# Minibinder design against ribosomal RNA methyltransferase H

The target was ribosomal RNA large subunit methyltransferase H from Alphaproteobacteria. The site lay across two of its helices and the adjoining loops, and the binder was an 87-residue helical miniprotein. All structures and binding outcomes here were computed, not measured.

Target sequence: MQITVAAVGRMKSSPAAQQWQDYAKRLTWPISLKEVEMRKKLPEAQMVLGEAELLSAAVPVDALLIALDPVGKSLSSEAFAAQMQRWMSDGQSQFAFVIGGAGGLAAGLVARARFKLSLSEMTWPHMLARVMLIEQLYRAQCILTKHPYHR

Starting binder: DEARRDEDEQFRSAMDYLQQLRAKIQKKLRKYAKGGGNDGDSRRQARKLKRRLKYIDEDDDAIKRDHRRRQRRFDRRDRRHRHRHHQ

Modelled complex:
């Protein structure tokens, strides 16, 4: 079981970085964060495409690809845990979540994703989105192991 | 019609970027073919480049679909605007 989260932008020593580390320590599922950033400033459409190349290179080729997309499917925490369990039961051992920058994810990358996940219909800063994702991954683990973190 | 011009500029910018990237990757692939691309490392690099070309084709298709969808929305808006002015 290996989870890769590939995200545009660097948290550095922000509060988001501390929250990420706190949840990463509690996960028993191996997780890594791959932060990508374009070296050049380009027009937004070109930035989005360049970011998609970097995100695609940051994830394992054989990983089940999940795109965080505002118009993706919204799931309850229980439904998300159940979906993860179904994928694992089907033999999936590598998962990759991709999170875009300010311009979002390139449409081609979203189309290649096995699943399009929405954390909410509301708009969230991309730094907060990755913290919300790892919290929900931890919560999904707790649901599947009946840990009291999730009631 | 500033919104239409902005969308056209973004579309052309994206298509130019993809064309330039495709050309760079195709040039690299030709070098591996000419340099005797039968060793394992050359085959691995060629597979990575071919995968990137496949993704570029998918991005190209998606951008064209989005462009057509947005053009249809602008056309509907323009028809509604003309109806109001001709009433």
């Amino acid at each position: 079981m290996q989870i890769t989260v590939a995200a545009v932008g660097r948290m550095k020593s922000s509060p988001a970085a501390q929250q990420w580390q706190d949840y990463a320590k509690r996960l028993t599922w191996p997780i890594s964060l791959k932060e990508v950033e374009m070296r050049k400033k380009l027009p937004e459409a070109q930035m989005v495409l360049g970011e998609a190349e970097l995100l695609s290179a940051a994830v394992p080729v054989d990983a089940l690809l999940i795109a965080l997309d505002p118009v993706g499917k919204s799931l309850s925490s229980e439904a998300f845990a159940a979906q993860m369990q179904r994928w694992m039961s089907d033999g999936q051992s590598q998962f990759a979540f991709v999170i875009g920058g300010a311009g979002g994810l390139a449409a081609g990358l979203v189309a290649r994703a096995r699943f399009k996940l929405s954390l909410s219909e509301m708009t969230w800063p991309h730094m907060l989105a990755r913290v919300m994702l790892i919290e929900q991954l931890y919560r999904a683990q707790c649901i599947l192991t009946k840990h009291p973190y999730h009631r | 019609d500033e919104a239409r011009r902005d969308e056209d500029e973004q579309f052309r910018s994206a298509m130019d970027y993809l064309q330039q990237l495709r050309a760079k990757i195709q040039k690299k692939l030709r070098k591996y073919a000419k340099g005797g691309g039968n060793d394992g490392d050359s085959r691995r690099q060629a597979r990575k480049l071919k995968r990137r070309l496949k993704y570029i084709d998918e991005d190209d298709d998606a951008i064209k679909r989005d462009h057509r969808r947005r053009q249809r929305r602008f056309d509907r808006r323009d028809r509604r605007h003309r109806h109001r002015h001709h009433q």

In the starting model, binder helix 1 lay along target Gln46, Leu49, Gly50 and Glu53. Helix 2 also met Leu49 and Glu53 and reached target Ser56, Val61, Ala107, Gly108 and Arg112. Each step mutated the reference, meaning the best binder so far, and was compared with it.

## Step 1: L21M, R51N and E58A

With L21M, R51N and E58A, affinity was predicted to fall sharply. Binder Leu21 had rested against target Glu53 and Arg51 against Val61, while Glu58 formed a salt bridge with Arg112. The mutations shortened two long, charged side chains, but the variant could not be placed reliably, leaving the cause open.

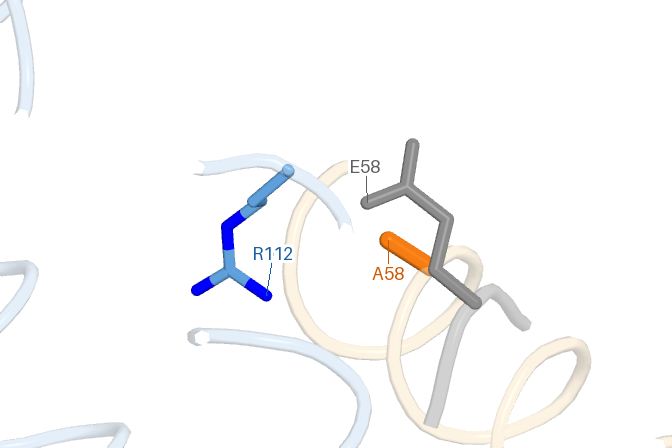
E58A near target Arg112, with the old side chain in gray, the new one in orange and target residues in blue. Here and below, any dashes link polar atoms that lie close in one sampled model; the text follows the consensus of the predictions, so the two can differ.

## Step 2: Y55N, E58M and D59E

The Y55N, E58M and D59E mutant looked like a large step backward in the predictions. Binder Tyr55 had covered target Ser56 and Arg112, Glu58 had paired with Arg112, and Asp59 had touched Leu49 and hydrogen-bonded to the Gly108 backbone. No dependable complex emerged, perhaps because so much of this helix 2 patch changed at once.

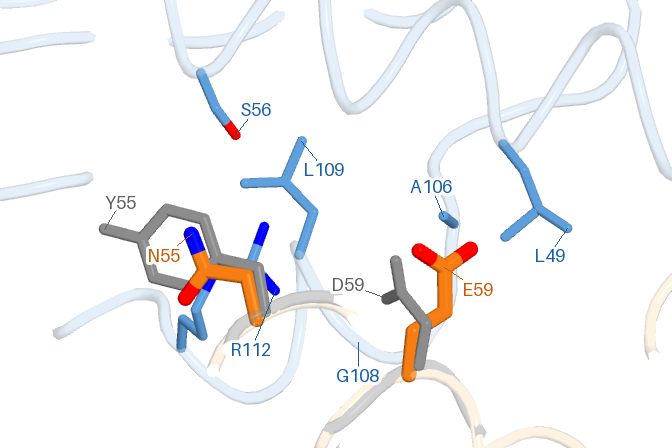
D59E and Y55N, overlaid on the reference pose, near target Leu49, Ser56, Gly108 and Arg112.

## Step 3: Q10V, L18D and Y55S

Following Q10V, L18D and Y55S, the binder was predicted to bind far more weakly. Binder Gln10 had only grazed target Ala45, but Leu18 had packed against Leu49. The new pose was uncertain. Aspartate beside a leucine would be costly to bury, and serine would replace little of the Tyr55 surface, so either could have contributed.

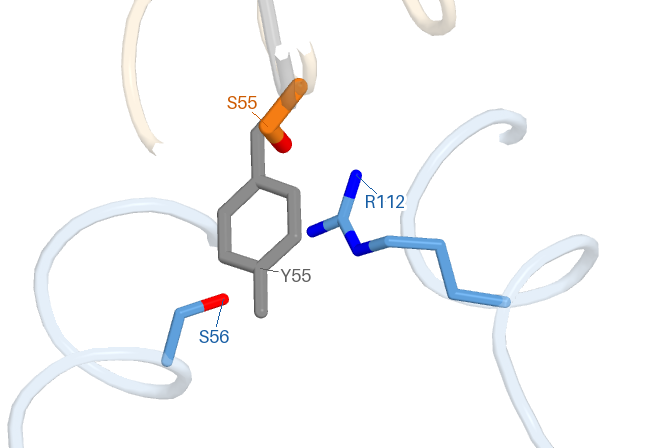
Y55S, overlaid on the reference pose, near target Ser56 and Arg112.

## Step 4: Y17V, G35I and I56R

Here Y17V, G35I and I56R were examined, and predicted binding was greatly diminished. Binder Tyr17 had spanned target Gln46, Leu49 and Gly50, whereas Gly35 made no lasting contact and Ile56 only brushed Glu53. Arginine might seem a natural partner for that glutamate, but no trustworthy arrangement was found, and the old contacts did not identify a cause.

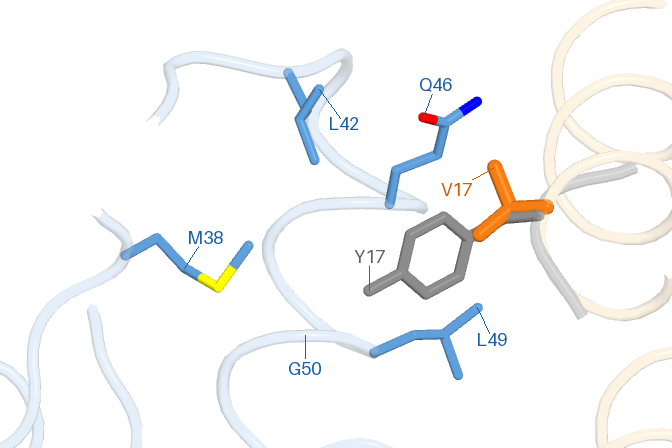
Y17V, overlaid on the reference pose, near target Gln46, Leu49 and Gly50.

## Step 5: L21Y, R51Y and E58A

Carrying L21Y, R51Y and E58A, the binder was expected to lose much of its affinity. Tyrosines replaced the binder side chains facing target Glu53 and Val61, and alanine removed an acid facing Arg112. The rings may have fitted poorly, although the model was too uncertain to show it.

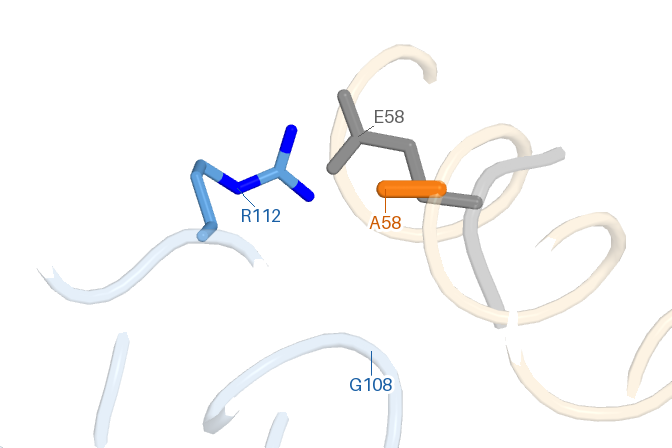
E58A near target Gly108 and Arg112.

## Step 6: L18F, I56V and E58L

The L18F, I56V and E58L mutant looked much worse in the modelling. Phenylalanine added bulk where binder Leu18 had met target Leu49, valine trimmed a residue near Glu53, and leucine removed a charge beside Arg112. Crowding at Leu49 was one possibility, but there was no credible pose in which to check it.

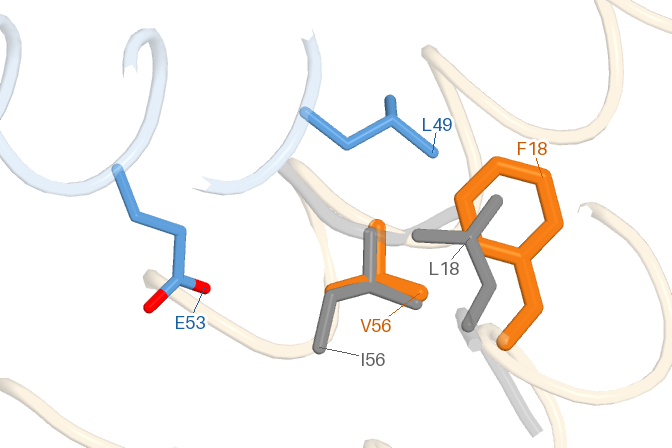
L18F and I56V, overlaid on the reference pose, near target Leu49 and Glu53.

## Step 7: Q10I, A14D and A62S

After Q10I, A14D and A62S, predicted binding was far weaker. Binder Gln10 and Ala14 had lightly touched target Ala45, with Ala14 also near Leu49, and Ala62 had rested on Ala107. The complex was poorly defined. A short, charged aspartate may have been unwelcome against the nonpolar Ala45 and Leu49.

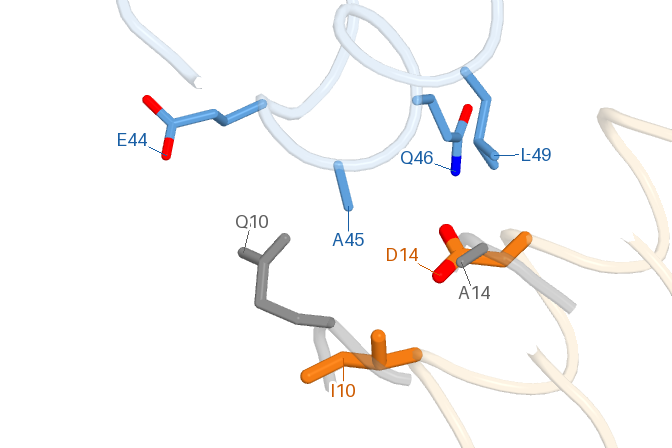
A14D and Q10I near target Glu44, Ala45, Gln46 and Leu49.

## Step 8: A14F, E58R and D66H

A14F, E58R and D66H were examined together and greatly reduced predicted binding. Phenylalanine put a rigid ring near target Ala45 and Leu49, arginine set a like charge opposite Arg112, and histidine replaced an aspartate that skimmed Ala107. With no reliable placement, crowding and repulsion both remained plausible.

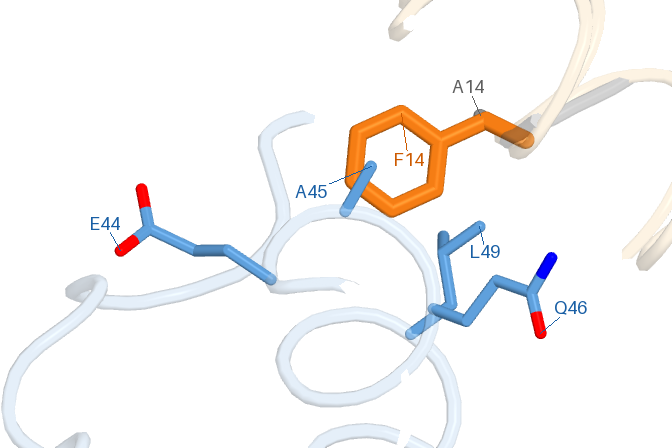
A14F, overlaid on the reference pose, near target Ala45, Gln46 and Leu49.

## Step 9: L21H, D59E and A62F

With L21H, D59E and A62F, affinity was predicted to drop steeply. Binder His21 added a hydrogen bond to target Glu53, and Phe62 extended from Ala107 onto Gly108 and Ala111. Glu59 stayed against Leu49 but traded the Gly108 backbone hydrogen bond for a salt bridge with Arg112.

Binder Tyr17 and Tyr55 also gained packing, yet Leu18 left target Leu49 and Glu58 left Arg112. The larger side chains may have shifted the helices, gaining local contacts at the expense of overall fit.

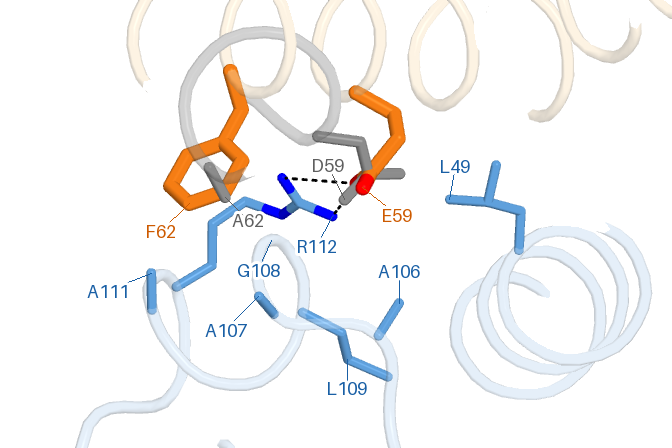
D59E and A62F near target Leu49, Ala107, Gly108, Ala111 and Arg112.

## Step 10: Q10R, S13G and A14Q

The Q10R, S13G and A14Q mutant looked like a large improvement in the predictions and became the reference. Binder Gln14 packed against target Ala45 and Leu49, which alanine had scarcely reached. Arg10 still only grazed Ala45, and Gly13 gave up the hydrogen bonds that serine had made to Gln46. Binder Tyr17 gained target Leu42, while Asp59 lost its bond to Gly108 and now paired with Arg112.

Glutamine can lay its methylene groups on a nonpolar surface while keeping its amide exposed, and glycine may have allowed a closer approach. No mutation was isolated, so the credit was shared.

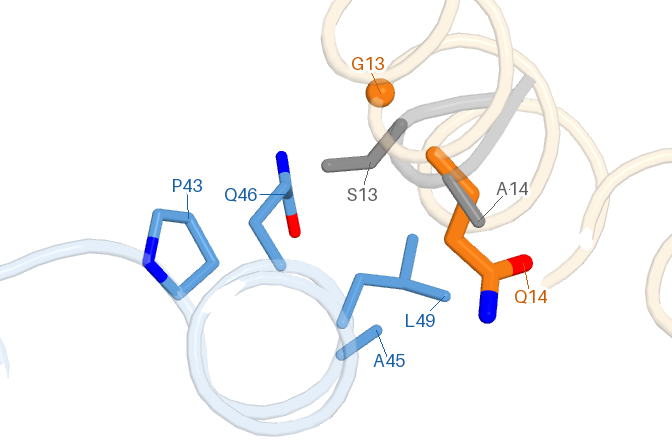
A14Q and S13G near target Pro43, Ala45, Gln46 and Leu49.

## Step 11: I25L, E58A and I63V

Following I25L, E58A and I63V, the binder was predicted to bind about as strongly as before, and the reference was retained. Binder Ala58 lost contact with target Arg112, Val63 still packed on Leu49, and Leu25 just reached Glu53. Binder Ala62 left target Ala107, while Lys48 gained Val61 and Arg52 gained Ala57. The Glu58 salt bridge thus appeared dispensable here, possibly offset by the new packing.

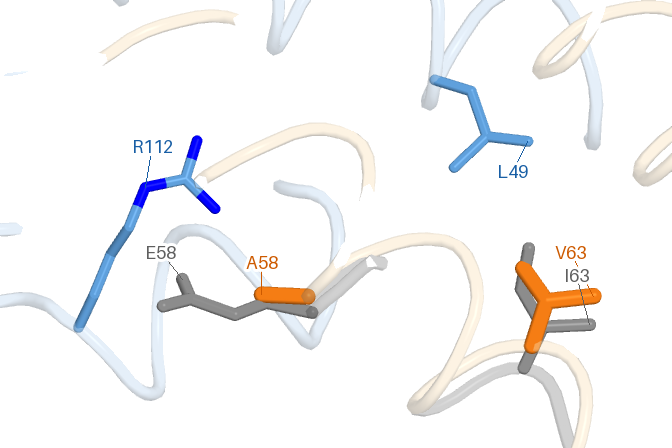
I63V and E58A near target Leu49 and Arg112.

## Step 12: Y55I, E58A and D59M

Here Y55I, E58A and D59M were examined, and computed binding was severely diminished. The binder lost its ring over target Ser56 and Arg112, along with both acids paired with Arg112, and no convincing pose remained. Since E58A had just been tolerated, the additional loss of Asp59 was a reasonable but unproven suspect.

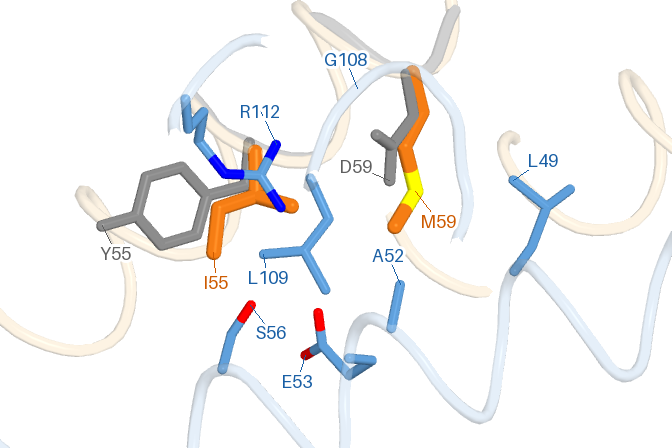
D59M and Y55I, overlaid on the reference pose, near target Leu49, Ser56, Gly108 and Arg112.

## Step 13: R51G, R52L and E58Q

With R51G, R52L and E58Q, affinity was expected to fall a long way. Glycine removed the binder side chain resting on target Val61 and could have loosened the helix. Leucine could not keep the Arg52 salt bridge to target Glu53, and glutamine neutralized an acid facing Arg112. These losses may have added up, though the docking was unresolved.

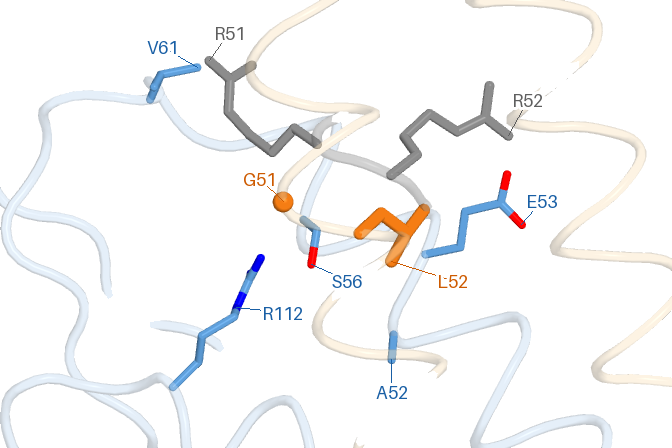
R52L and R51G near target Glu53, Ser56, Val61 and Arg112.

## Step 14: Q14Y, R51W and E58D

The Q14Y, R51W and E58D mutant looked like a major setback in the models. Aromatic rings replaced flexible binder side chains against target Ala45, Leu49 and Val61, and aspartate shortened the reach toward Arg112. No pose was well supported. As in steps 5 and 8, rings at binder position 51 or 14 may have been hard to accommodate.

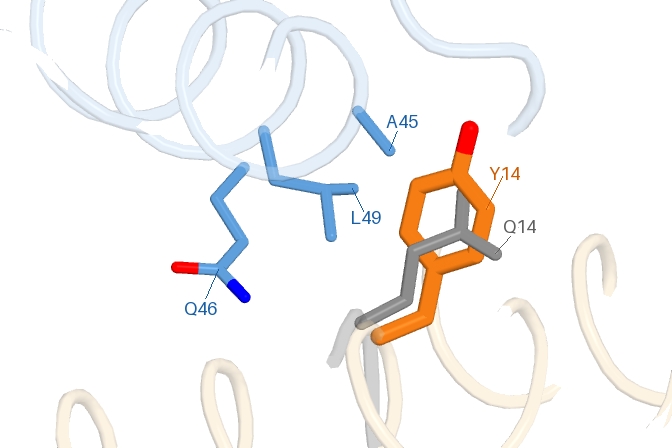
Q14Y near target Ala45, Gln46 and Leu49.

## Step 15: E7Q, Y55I and Q87N

Following E7Q, Y55I and Q87N, the binder was predicted to bind more strongly, and it became the reference. Binder positions 7 and 87 made no persistent target contact before or after. Where Tyr55 had lain over target Ser56 and Arg112, Ile55 settled against Gly108, Leu109 and Arg112, a surface plausibly suited to a compact hydrophobic side chain.

Binder Arg47 gained packing on target Val61 and a salt bridge to Asp62, and Lys48 hydrogen-bonded to the Ala57 backbone. Binder Glu58 and Asp59 lost their salt bridges to Arg112, and Ala62 left Ala107. The contacts suggested that helix 2 had reseated around Ile55, although Y55I was never tested alone.

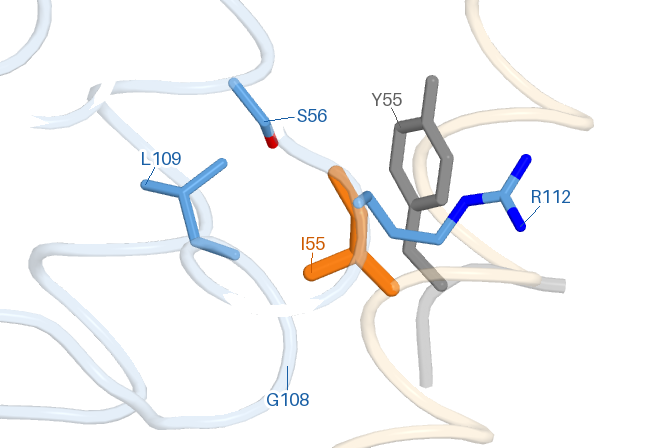
Y55I near target Ser56, Gly108, Leu109 and Arg112.

## Step 16: Y17V, L21I and D60E

Y17V, L21I and D60E left predicted binding essentially unaffected and were not kept. Binder Val17 retained target Gln46 but lost Leu42, Leu49 and Gly50. Ile21 packed on Glu53 as leucine had, and position 60 stayed out of contact. The broad tyrosine footprint was apparently not essential in this reference, for reasons the contacts did not reveal.

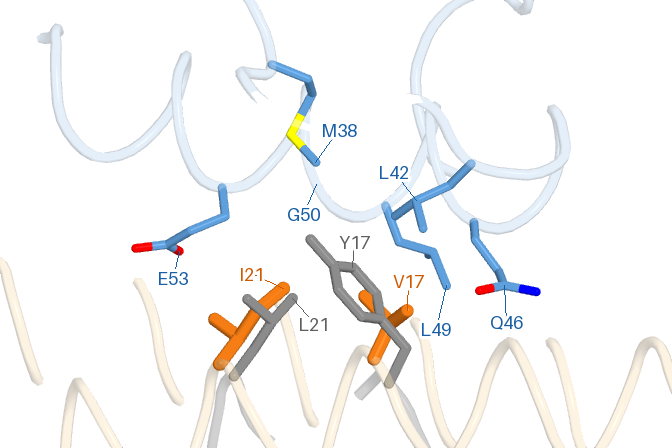
Y17V and L21I near target Leu42, Gln46, Leu49, Gly50 and Glu53.

## Step 17: D8Q, I25L and R77G

With D8Q, I25L and R77G, affinity was predicted to hold steady, and the reference stood. Binder Leu25 packed against target Glu53, which isoleucine had only brushed, while Glu58 slipped off Ala111. Positions 8 and 77 remained off the interface. The small gain and loss may have cancelled.

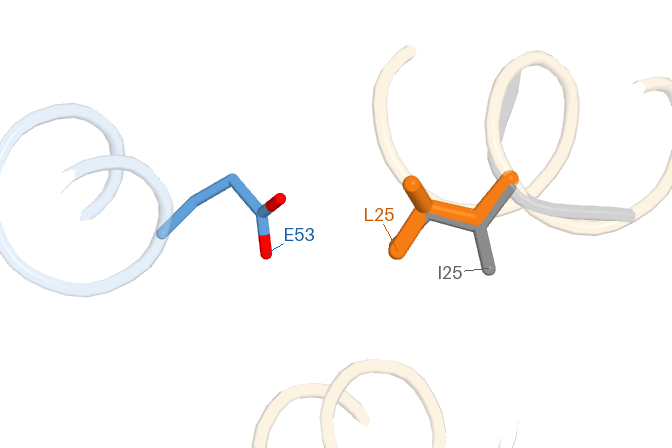
I25L near target Glu53.

## The resulting design

The best design came from step 15 and carried E7Q, Q10R, S13G, A14Q, Y55I and Q87N. Its predicted binding was far better than that of the starting binder, and its interface was modelled with confidence.

Final binder: DEARRDQDERFRGQMDYLQQLRAKIQKKLRKYAKGGGNDGDSRRQARKLKRRLKIIDEDDDAIKRDHRRRQRRFDRRDRRHRHRHHN

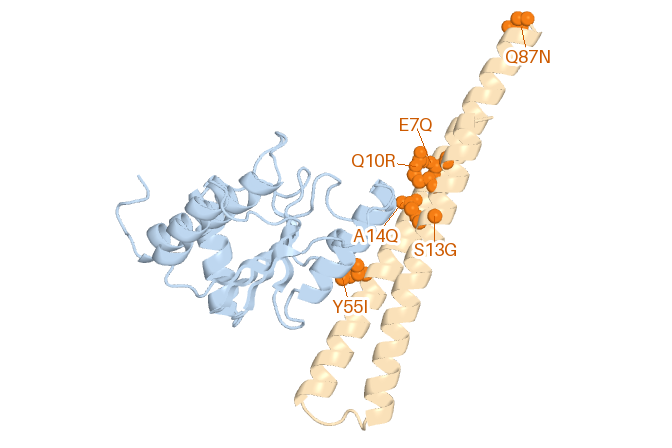
The final complex, with the target in pale blue, the binder in pale orange and side chains that differ from the start as orange spheres.

## What the predictions favored

The predictions favored covering target Leu49 from both helices, with a flexible, uncharged glutamine at binder position 14 and aliphatic side chains at 18 and 63. Tyr17 added coverage but could be replaced by valine in the final background. Leucine or isoleucine suited position 21, against target Glu53.

On helix 2, they favored compact, hydrophobic Ile55 against target Gly108, Leu109 and Arg112, with Asp59 hydrogen-bonding to the Ala107 and Gly108 backbone. Long basic side chains suited the other end of the site: binder Arg47 and Arg52 paired with target Asp62 and Glu53, while Lys48 and Arg51 packed on Val61 and bonded to nearby backbone. Salt bridges to target Arg112 appeared optional.

They disfavored combinations that placed aspartate or an aromatic ring at binder position 14 or 18, a ring at 21 or 62, or a small polar residue at 55, as well as those replacing Arg51, Arg52 or Asp59. Because every step combined mutations, these cautions remained inferences.